User: The target is a bacterial toxin 28 domain-containing protein, possibly just one domain of it, and the binder is an 83-residue minibinder.

Target sequence: MNALENTINDHLTDGDFSGTLRDLQGDPVPNGRGGYFDHLGEMQDSYKSLRKIKKALEGSLKNPNLSDVDRALLQEGLNKANSYINKIEELFDPYGGIN

Starting binder: GIKTYRFLFSEEDLKIAIFLSKVFRDSPVLAKLSAKQLLERIKKHEDPFAIFFYASRLARISKNAKKSIDGNTLIVIADEDDD

The predicted pose of the binder on its target:
């Protein structure tokens, strides 16, 4: 597993997705302090951020004067953002979709 | 000598840059660059998100550089060779 996958696992992990699914099903994860984690809310915030990131990176990638290294870095970011956007949209589809 | 570089971000772009830096902390693209190359990229002033990533990596790998954020301004302080 490379370092990018480890960073993603810290913020958009299988646990974050399963916790969101539990929230969507009305069975949230207890936080151990008398309440529940809000995985659904955190996932919705992440989705909003990813869509903004996608737009910003697409804008940056339109610059024909980017160096090869800058272009590769920005494209890597865009590919990862799209992958997570798709995964989140698939998670929400059975429950009416995500906006 | 010691040099200071300042990059103003919109509030939105700064939030995006911070989020991306947490998600893509150890990019294979960034891992190929030396501290000198990272600083040269920062100085070229090409793309704000790329600058933020270069600065974050530079501060992590070099004891002669640091990154801070003041309001919406990214501040990079580096001790440069004159070569």

What does the site look like?

Advisor: It is mostly helical. Hydrophobic target residues such as L50, I53, L57, L73, L74 and Y84 lie among charged ones, including K52, D70, E76 and K80, while loops contribute H11, L12 and L66. All structures and outcomes here are computed predictions, so experiments might show something different.

User: The first step is V23I, in binder helix 1. The starting design has no reliable pose, so the valine's contacts are unknown. Would this make the binder better?

Advisor: Probably, yes, by a large predicted margin. The binder now takes a defined pose, with I23 against target L12 and Y84. The extra methylene may fill a hydrophobic gap. This variant becomes the template, the best design so far, on which new mutations are made and judged.

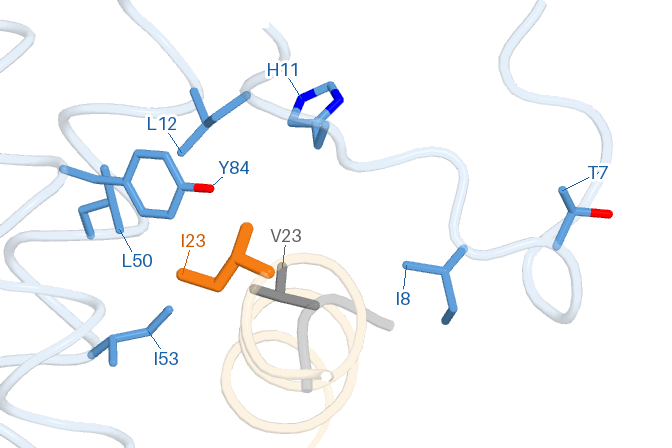
V23I is shown with the old side chain gray, the new one orange, and target residues including L12, L50 and Y84 blue. The close-ups each come from a single predicted structure, whose polar contacts are dashed; only those that persist from model to model count as bonds in the text.

User: Binder K22, in helix 1, grazes target I8, D10 and H11, and binder loop residue L30 rests on target L73. Is the K22W/L30M version better than the template?

Advisor: No, it is predicted to be a far poorer binder, with no dependable pose. The tryptophan may be too bulky, or methionine may fit target L73 less well, but their effects cannot be separated.

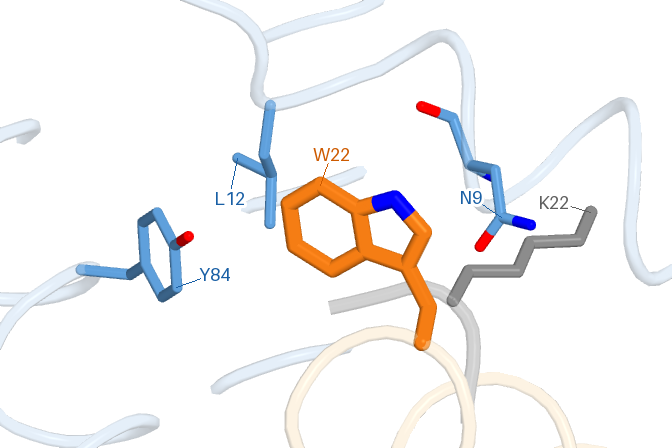
K22W is shown near target N9, L12 and Y84.

User: Binder loop residue H45 has no consistent target contact. I'm worried H45S might wreck binding. Should I be?

Advisor: No, it is expected to enhance binding. S45 hydrogen-bonds to target D70, and binder Y54 gains contact with target V69. Binder E46 loses a hydrogen bond to target S67 but no longer sits close to the like-charged D70. The small hydroxyl plausibly suits that carboxylate, and reduced repulsion may help. H45S joins the template.

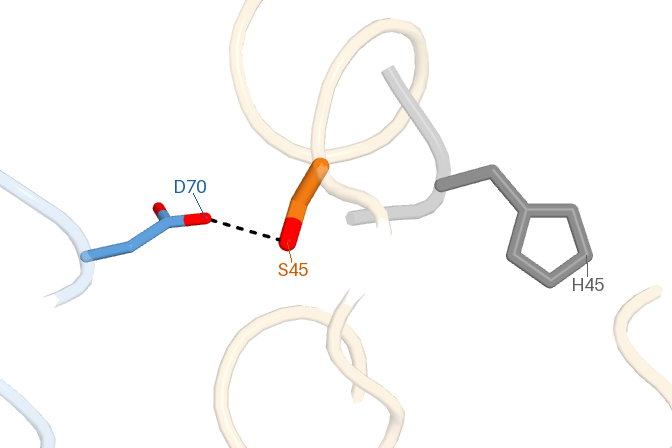
H45S is shown with target D70.

User: Binder I16, in helix 1, lies against target K52, I53 and A56. Binder Y54, in helix 3, contacts target V69, D70 and L73, hydrogen-bonding to D70. Would I16D/Y54R bind any differently?

Advisor: Yes, far more weakly in the prediction, and no reliable pose remains. Both mutations put charge against largely nonpolar surface, so either could be responsible.

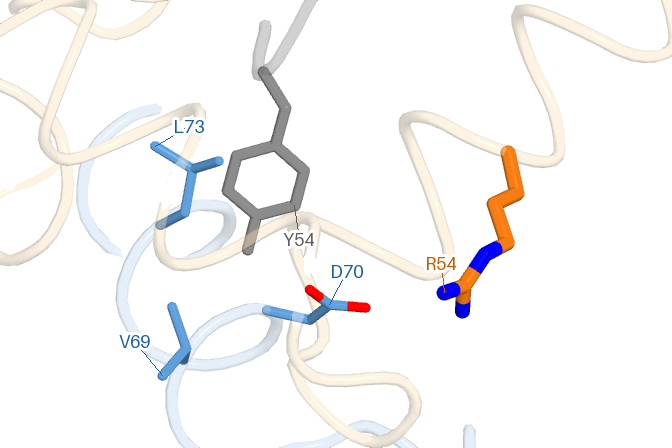
Y54R is shown with target V69, D70 and L73, with the variant laid onto the earlier design's pose.

User: Binder loop residue R25 forms a salt bridge with target D10. Would R25Y improve things?

Advisor: Probably not; predicted binding looks unchanged, so the template stays. Y25 rests on target N9 instead, and the salt bridge from binder E12 to target K52 also disappears. Neither ion pair seems essential.

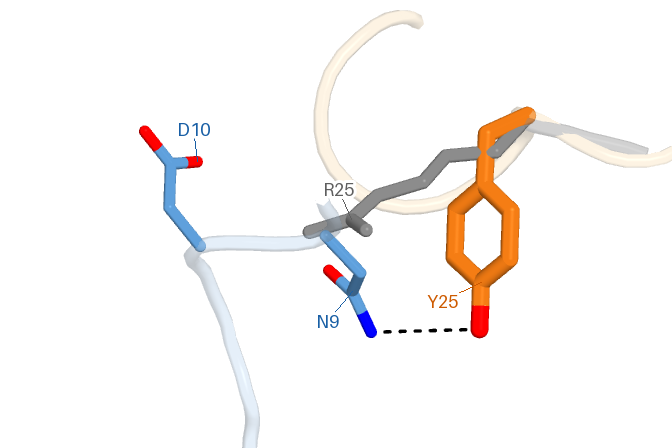
R25Y is shown beside target N9 and D10.

User: Binder R41, in helix 2, only brushes target S67 and D70. Is the R41M version a better binder?

Advisor: No, the predictions put it on par with the template. Methionine meets target V69, while binder Y54 loses its packing against target D70, perhaps an even trade. R41 stays.

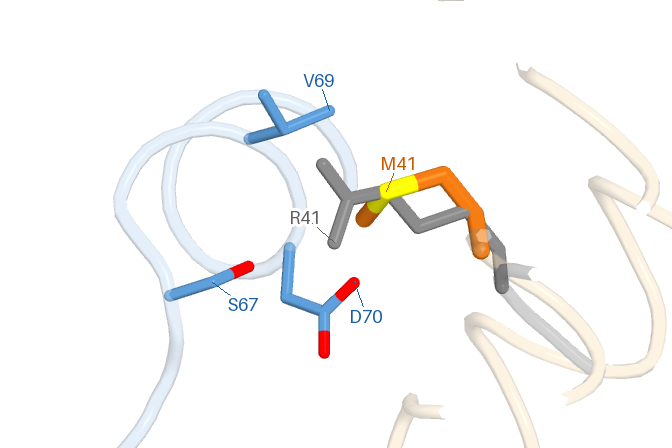
R41M is shown with target S67, V69 and D70.

User: Binder loop residue S27 hydrogen-bonds to target E76, and binder F53, in helix 3, sits against target L73. Should I worry about S27P/F53L?

Advisor: No, binding is predicted to improve. P27 and L53 both touch target L73, and binder I23, P28 and D47 gain contacts with target A81, E76 and L66, respectively. Proline may stiffen the loop and leucine may fit more neatly, though neither can be credited alone. Both enter the template.

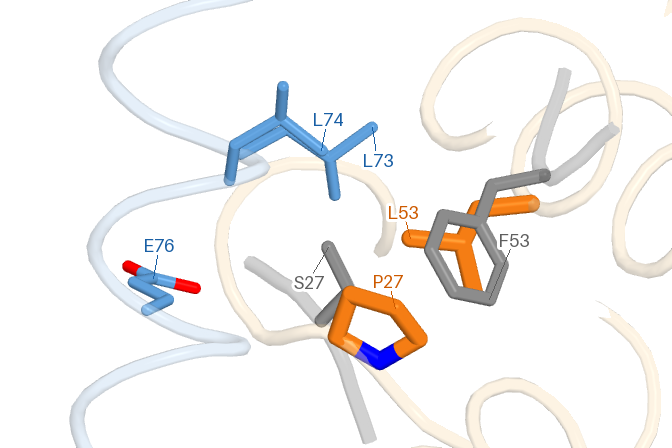
S27P/F53L is shown with target L73, L74 and E76.

User: Binder A50, in helix 3, nestles against target D70 and L74. Would A50R change how it binds?

Advisor: Yes, modelled binding is far weaker. Arginine keeps both contacts, and it and binder R41 form salt bridges with target D70. Binder I18 also reaches target L4 and I8, but binder I16, I23 and F24 lose target A56, A81 and K80, respectively. The long side chain probably shifts the whole binder, at a cost the new contacts cannot repay.

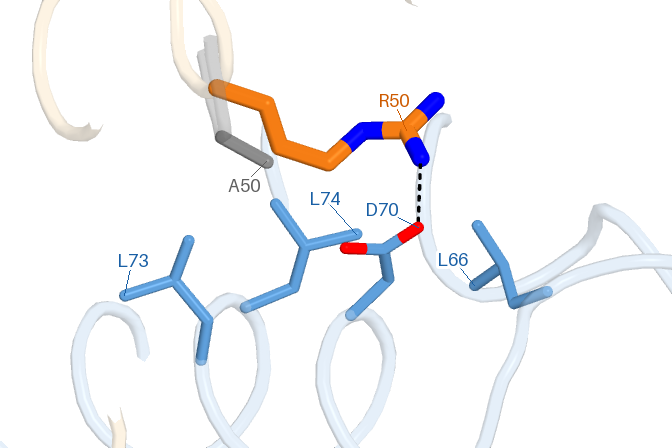
A50R is shown among target L66, D70, L73 and L74.

User: Binder R41 now touches target V69, while binder Y54 hydrogen-bonds to target D70 and leans on L73. Would R41E/Y54H make the binder better?

Advisor: Probably not; it looks unchanged in the prediction and is not kept. E41 still touches target V69, though its charge is near target D70. H54 preserves both of tyrosine's interactions, suggesting that another ring able to hydrogen-bond can serve here.

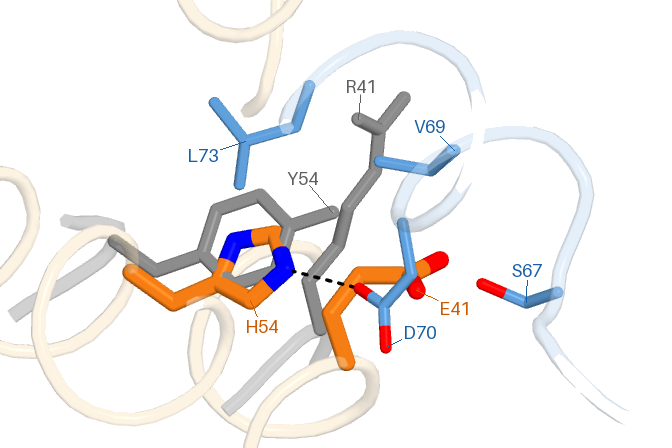
R41E/Y54H is shown with target S67, V69, D70 and L73.

User: Binder F19, in helix 1, contacts target H11, S46, S49, L50 and I53. Binder loop residue F24 covers target L73, E76, G77 and K80. Does F19S/F24L beat the template?

Advisor: No, they are predicted to be on par. S19 hydrogen-bonds to the backbone of target I8 and touches I8 and I53, while L24 keeps target E76 and G77. New contacts elsewhere, such as binder I23 with target K80, may compensate, but they don't fully explain why losing two rings costs so little. The template is unchanged.

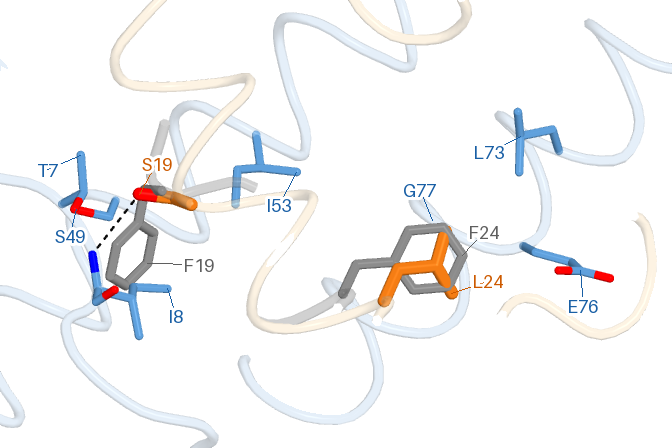
F19S/F24L is shown with target residues including I8, I53, E76 and G77.

User: Binder I69, in strand 2, makes no lasting contact with the target. Could I69R wreck binding?

Advisor: No, it seems to leave predicted binding alone. Arginine finds no steady partner either, so despite small contact shifts elsewhere, this position probably lies outside the interface. I69 stays.

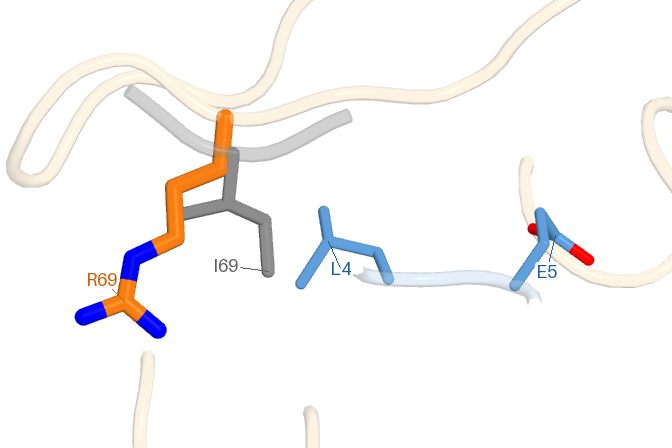
I69R is shown with target L4 and E5.

User: Binder I23 rests on target A81 and Y84, and binder L53 on target L73. Would I23L/L53S bind any differently from the template?

Advisor: Yes, it is expected to bind more weakly. L23 keeps its partners and adds target L50 and K80, and S53 still touches target L73. However, binder F24, D47 and A50 lose target L73, L66 and L74, respectively. Serine may cover that hydrophobic patch poorly, or leucine may shift the pose; this pair cannot tell us which.

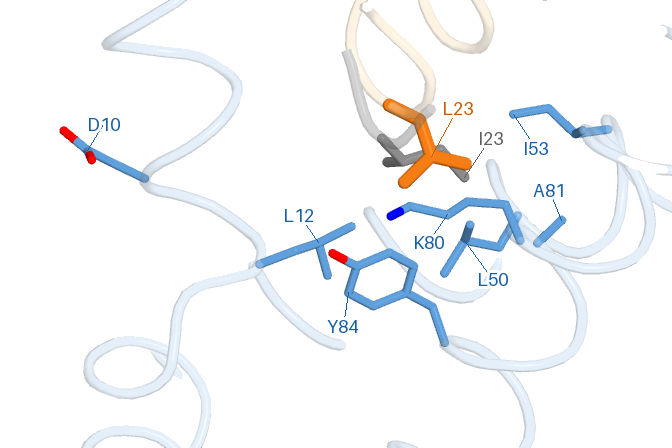
I23L is shown with target residues including L50, K80, A81 and Y84.

User: Binder L30 and Y54 both lie against target L73, and Y54 hydrogen-bonds to target D70. Would L30K/Y54Q be an improvement?

Advisor: Probably not; it looks far worse, with no trustworthy predicted pose. Two flexible polar side chains may strip target L73 of hydrophobic cover, although their separate effects are unknown.

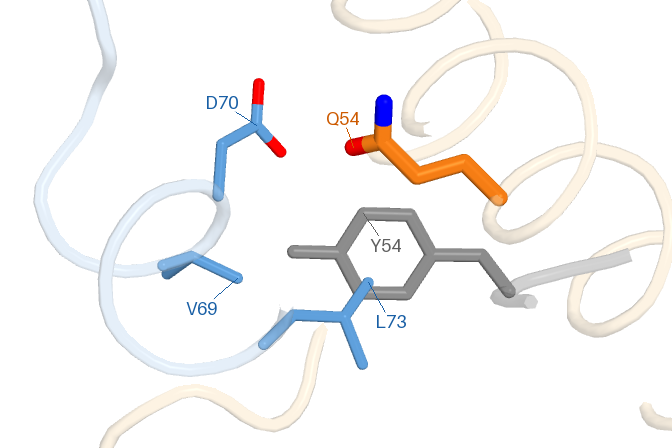
Y54Q is shown with target V69, D70 and L73.

User: Back to binder R41, which contacts target V69. Is the R41L version better than the template?

Advisor: No, computed binding is about equal, so R41 stays. Leucine keeps that contact, while binder Y54 gains contacts and binder D47 and A50 lose some. With methionine and glutamate also tolerated, the charge here seems to matter little.

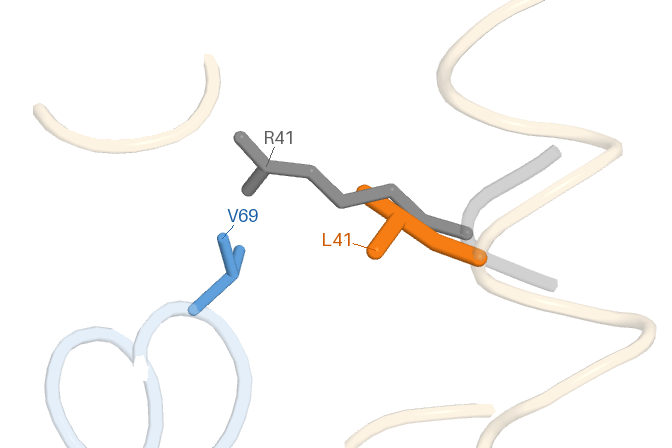
R41L is shown beside target V69.

User: In this template, binder R25 has no stable target contact. Is R25W cause for worry?

Advisor: No, predicted binding holds level. Tryptophan only skims target N9, and binder P28 loses contact with target E76. Like tyrosine earlier, the ring probably finds little to bury itself against, and it is not kept.

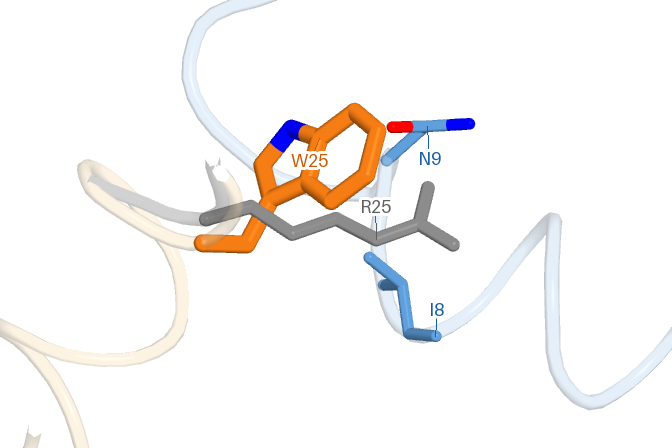
R25W is shown near target I8 and N9.

User: Binder loop residue E46 just grazes target D70. Would E46Y alter binding?

Advisor: No, essentially no change is predicted. Tyrosine grazes the same residue, so there may be little repulsion left to relieve. The template keeps E46.

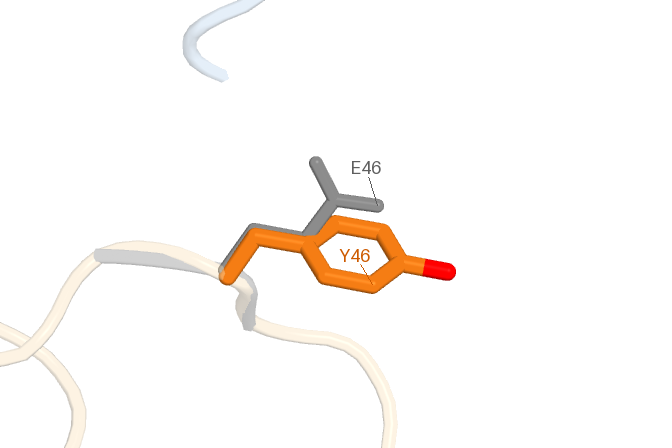
E46Y is shown with no target residue close enough to draw.

User: Binder F24 spreads over target L73, E76, G77 and K80. Would F24W make the binder better?

Advisor: Probably not; modelled binding looks unchanged. Tryptophan covers the same residues, while binder I23, P27 and P28 lose some packing. The larger ring apparently fits without adding anything, so F24 stays.

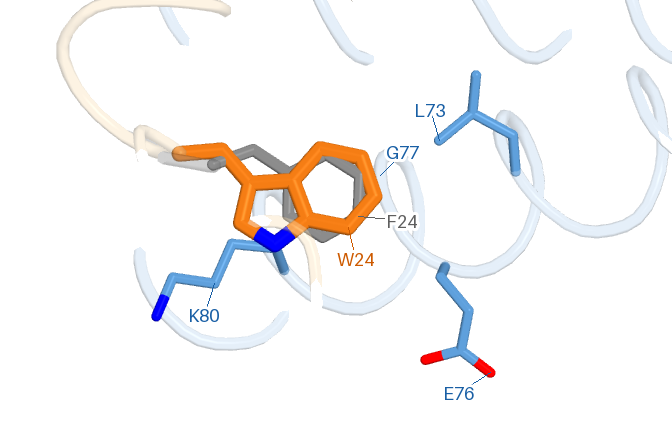
F24W is shown with target L73, E76, G77 and K80.

User: Given binder E46's slight contact with target D70, is the E46I version a better binder?

Advisor: No, it is predicted to match the template, which stays. Isoleucine reaches target N65, a polar residue that probably offers little hydrophobic reward.

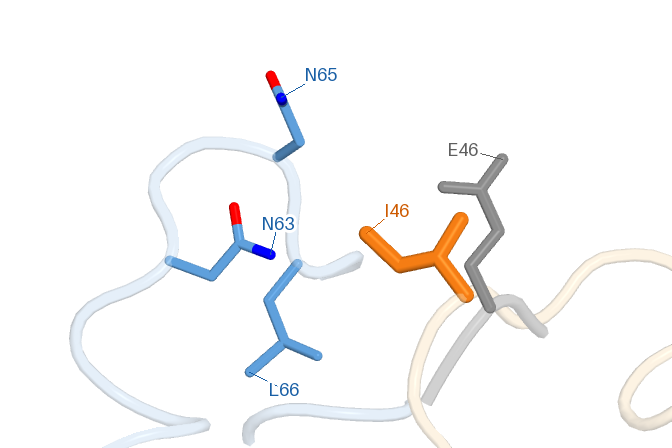
E46I is shown near target N63, N65 and L66.

User: Binder loop residue D47 hydrogen-bonds to target S60 and sits against target L66 and L74. Should I worry that D47Y might wreck binding?

Advisor: Yes, binding is predicted to worsen greatly. Tyrosine keeps target L66 and hydrogen-bonds to target N63, but gives up S60 and L74. Binder A50 also loses target D70 and L74. The ring is probably too large for the niche that aspartate occupies.

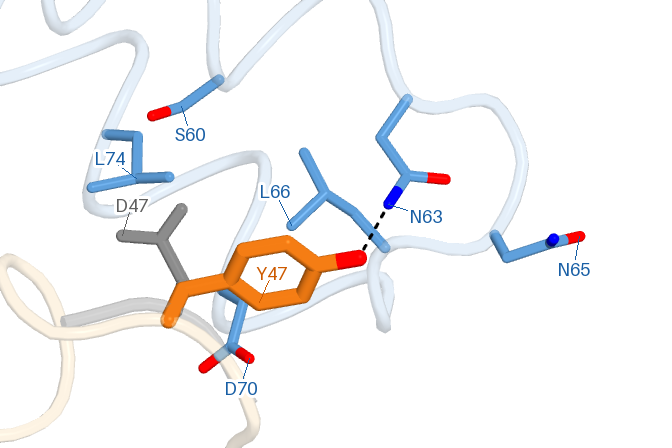
D47Y is shown with target residues including S60, N63, L66 and L74.

User: Which design comes out best overall?

Advisor: The template carrying V23I/S27P/H45S/F53L. It is predicted to bind far better than the start, and its modelled interface is well defined.

Final binder: GIKTYRFLFSEEDLKIAIFLSKIFRDPPVLAKLSAKQLLERIKKSEDPFAIFLYASRLARISKNAKKSIDGNTLIVIADEDDD

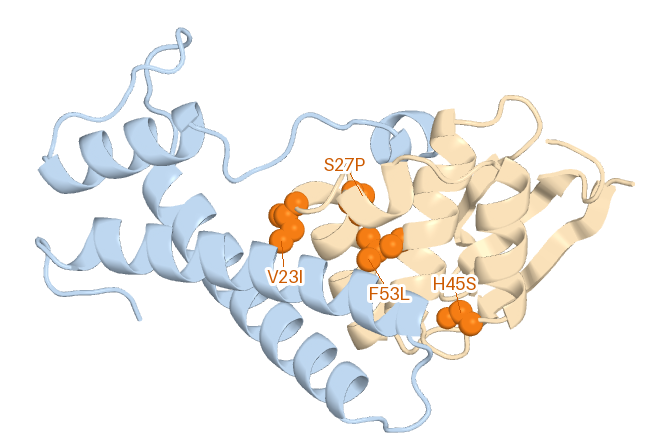
The whole final complex is shown with the target pale blue, the binder pale orange, and side chains that differ from the start as orange spheres.

User: What does this target want from a binder?

Advisor: The predictions favor hydrophobic cover over two patches. At one, binder I16, F19, L20 and F49 lie around target I53, A56 and L57, with binder I23 nearby on target A81 and Y84. Isoleucine at 23 does far better than valine. At the other, binder F24, P27, V29, L30, L53 and Y54 surround target L73, with P27 and L53 favored as a pair.

They also favor compact or well-placed hydrogen-bonding groups: binder S45 and a tyrosine or histidine at 54 for target D70, and binder D47 for target S60. Binder position 50 appears to need a small side chain.

The changes to avoid are bulk at binder 47 or 50, even when it brings a new hydrogen bond or salt bridge, and probably charged or polar replacements for the packing side chains at 16, 30, 53 and 54, though that evidence comes from paired mutations. K22W/L30M is also disfavored as a pair. Binder positions 19, 24, 25, 41, 46 and 69 tolerate the substitutions tried, with no predicted gain in binding.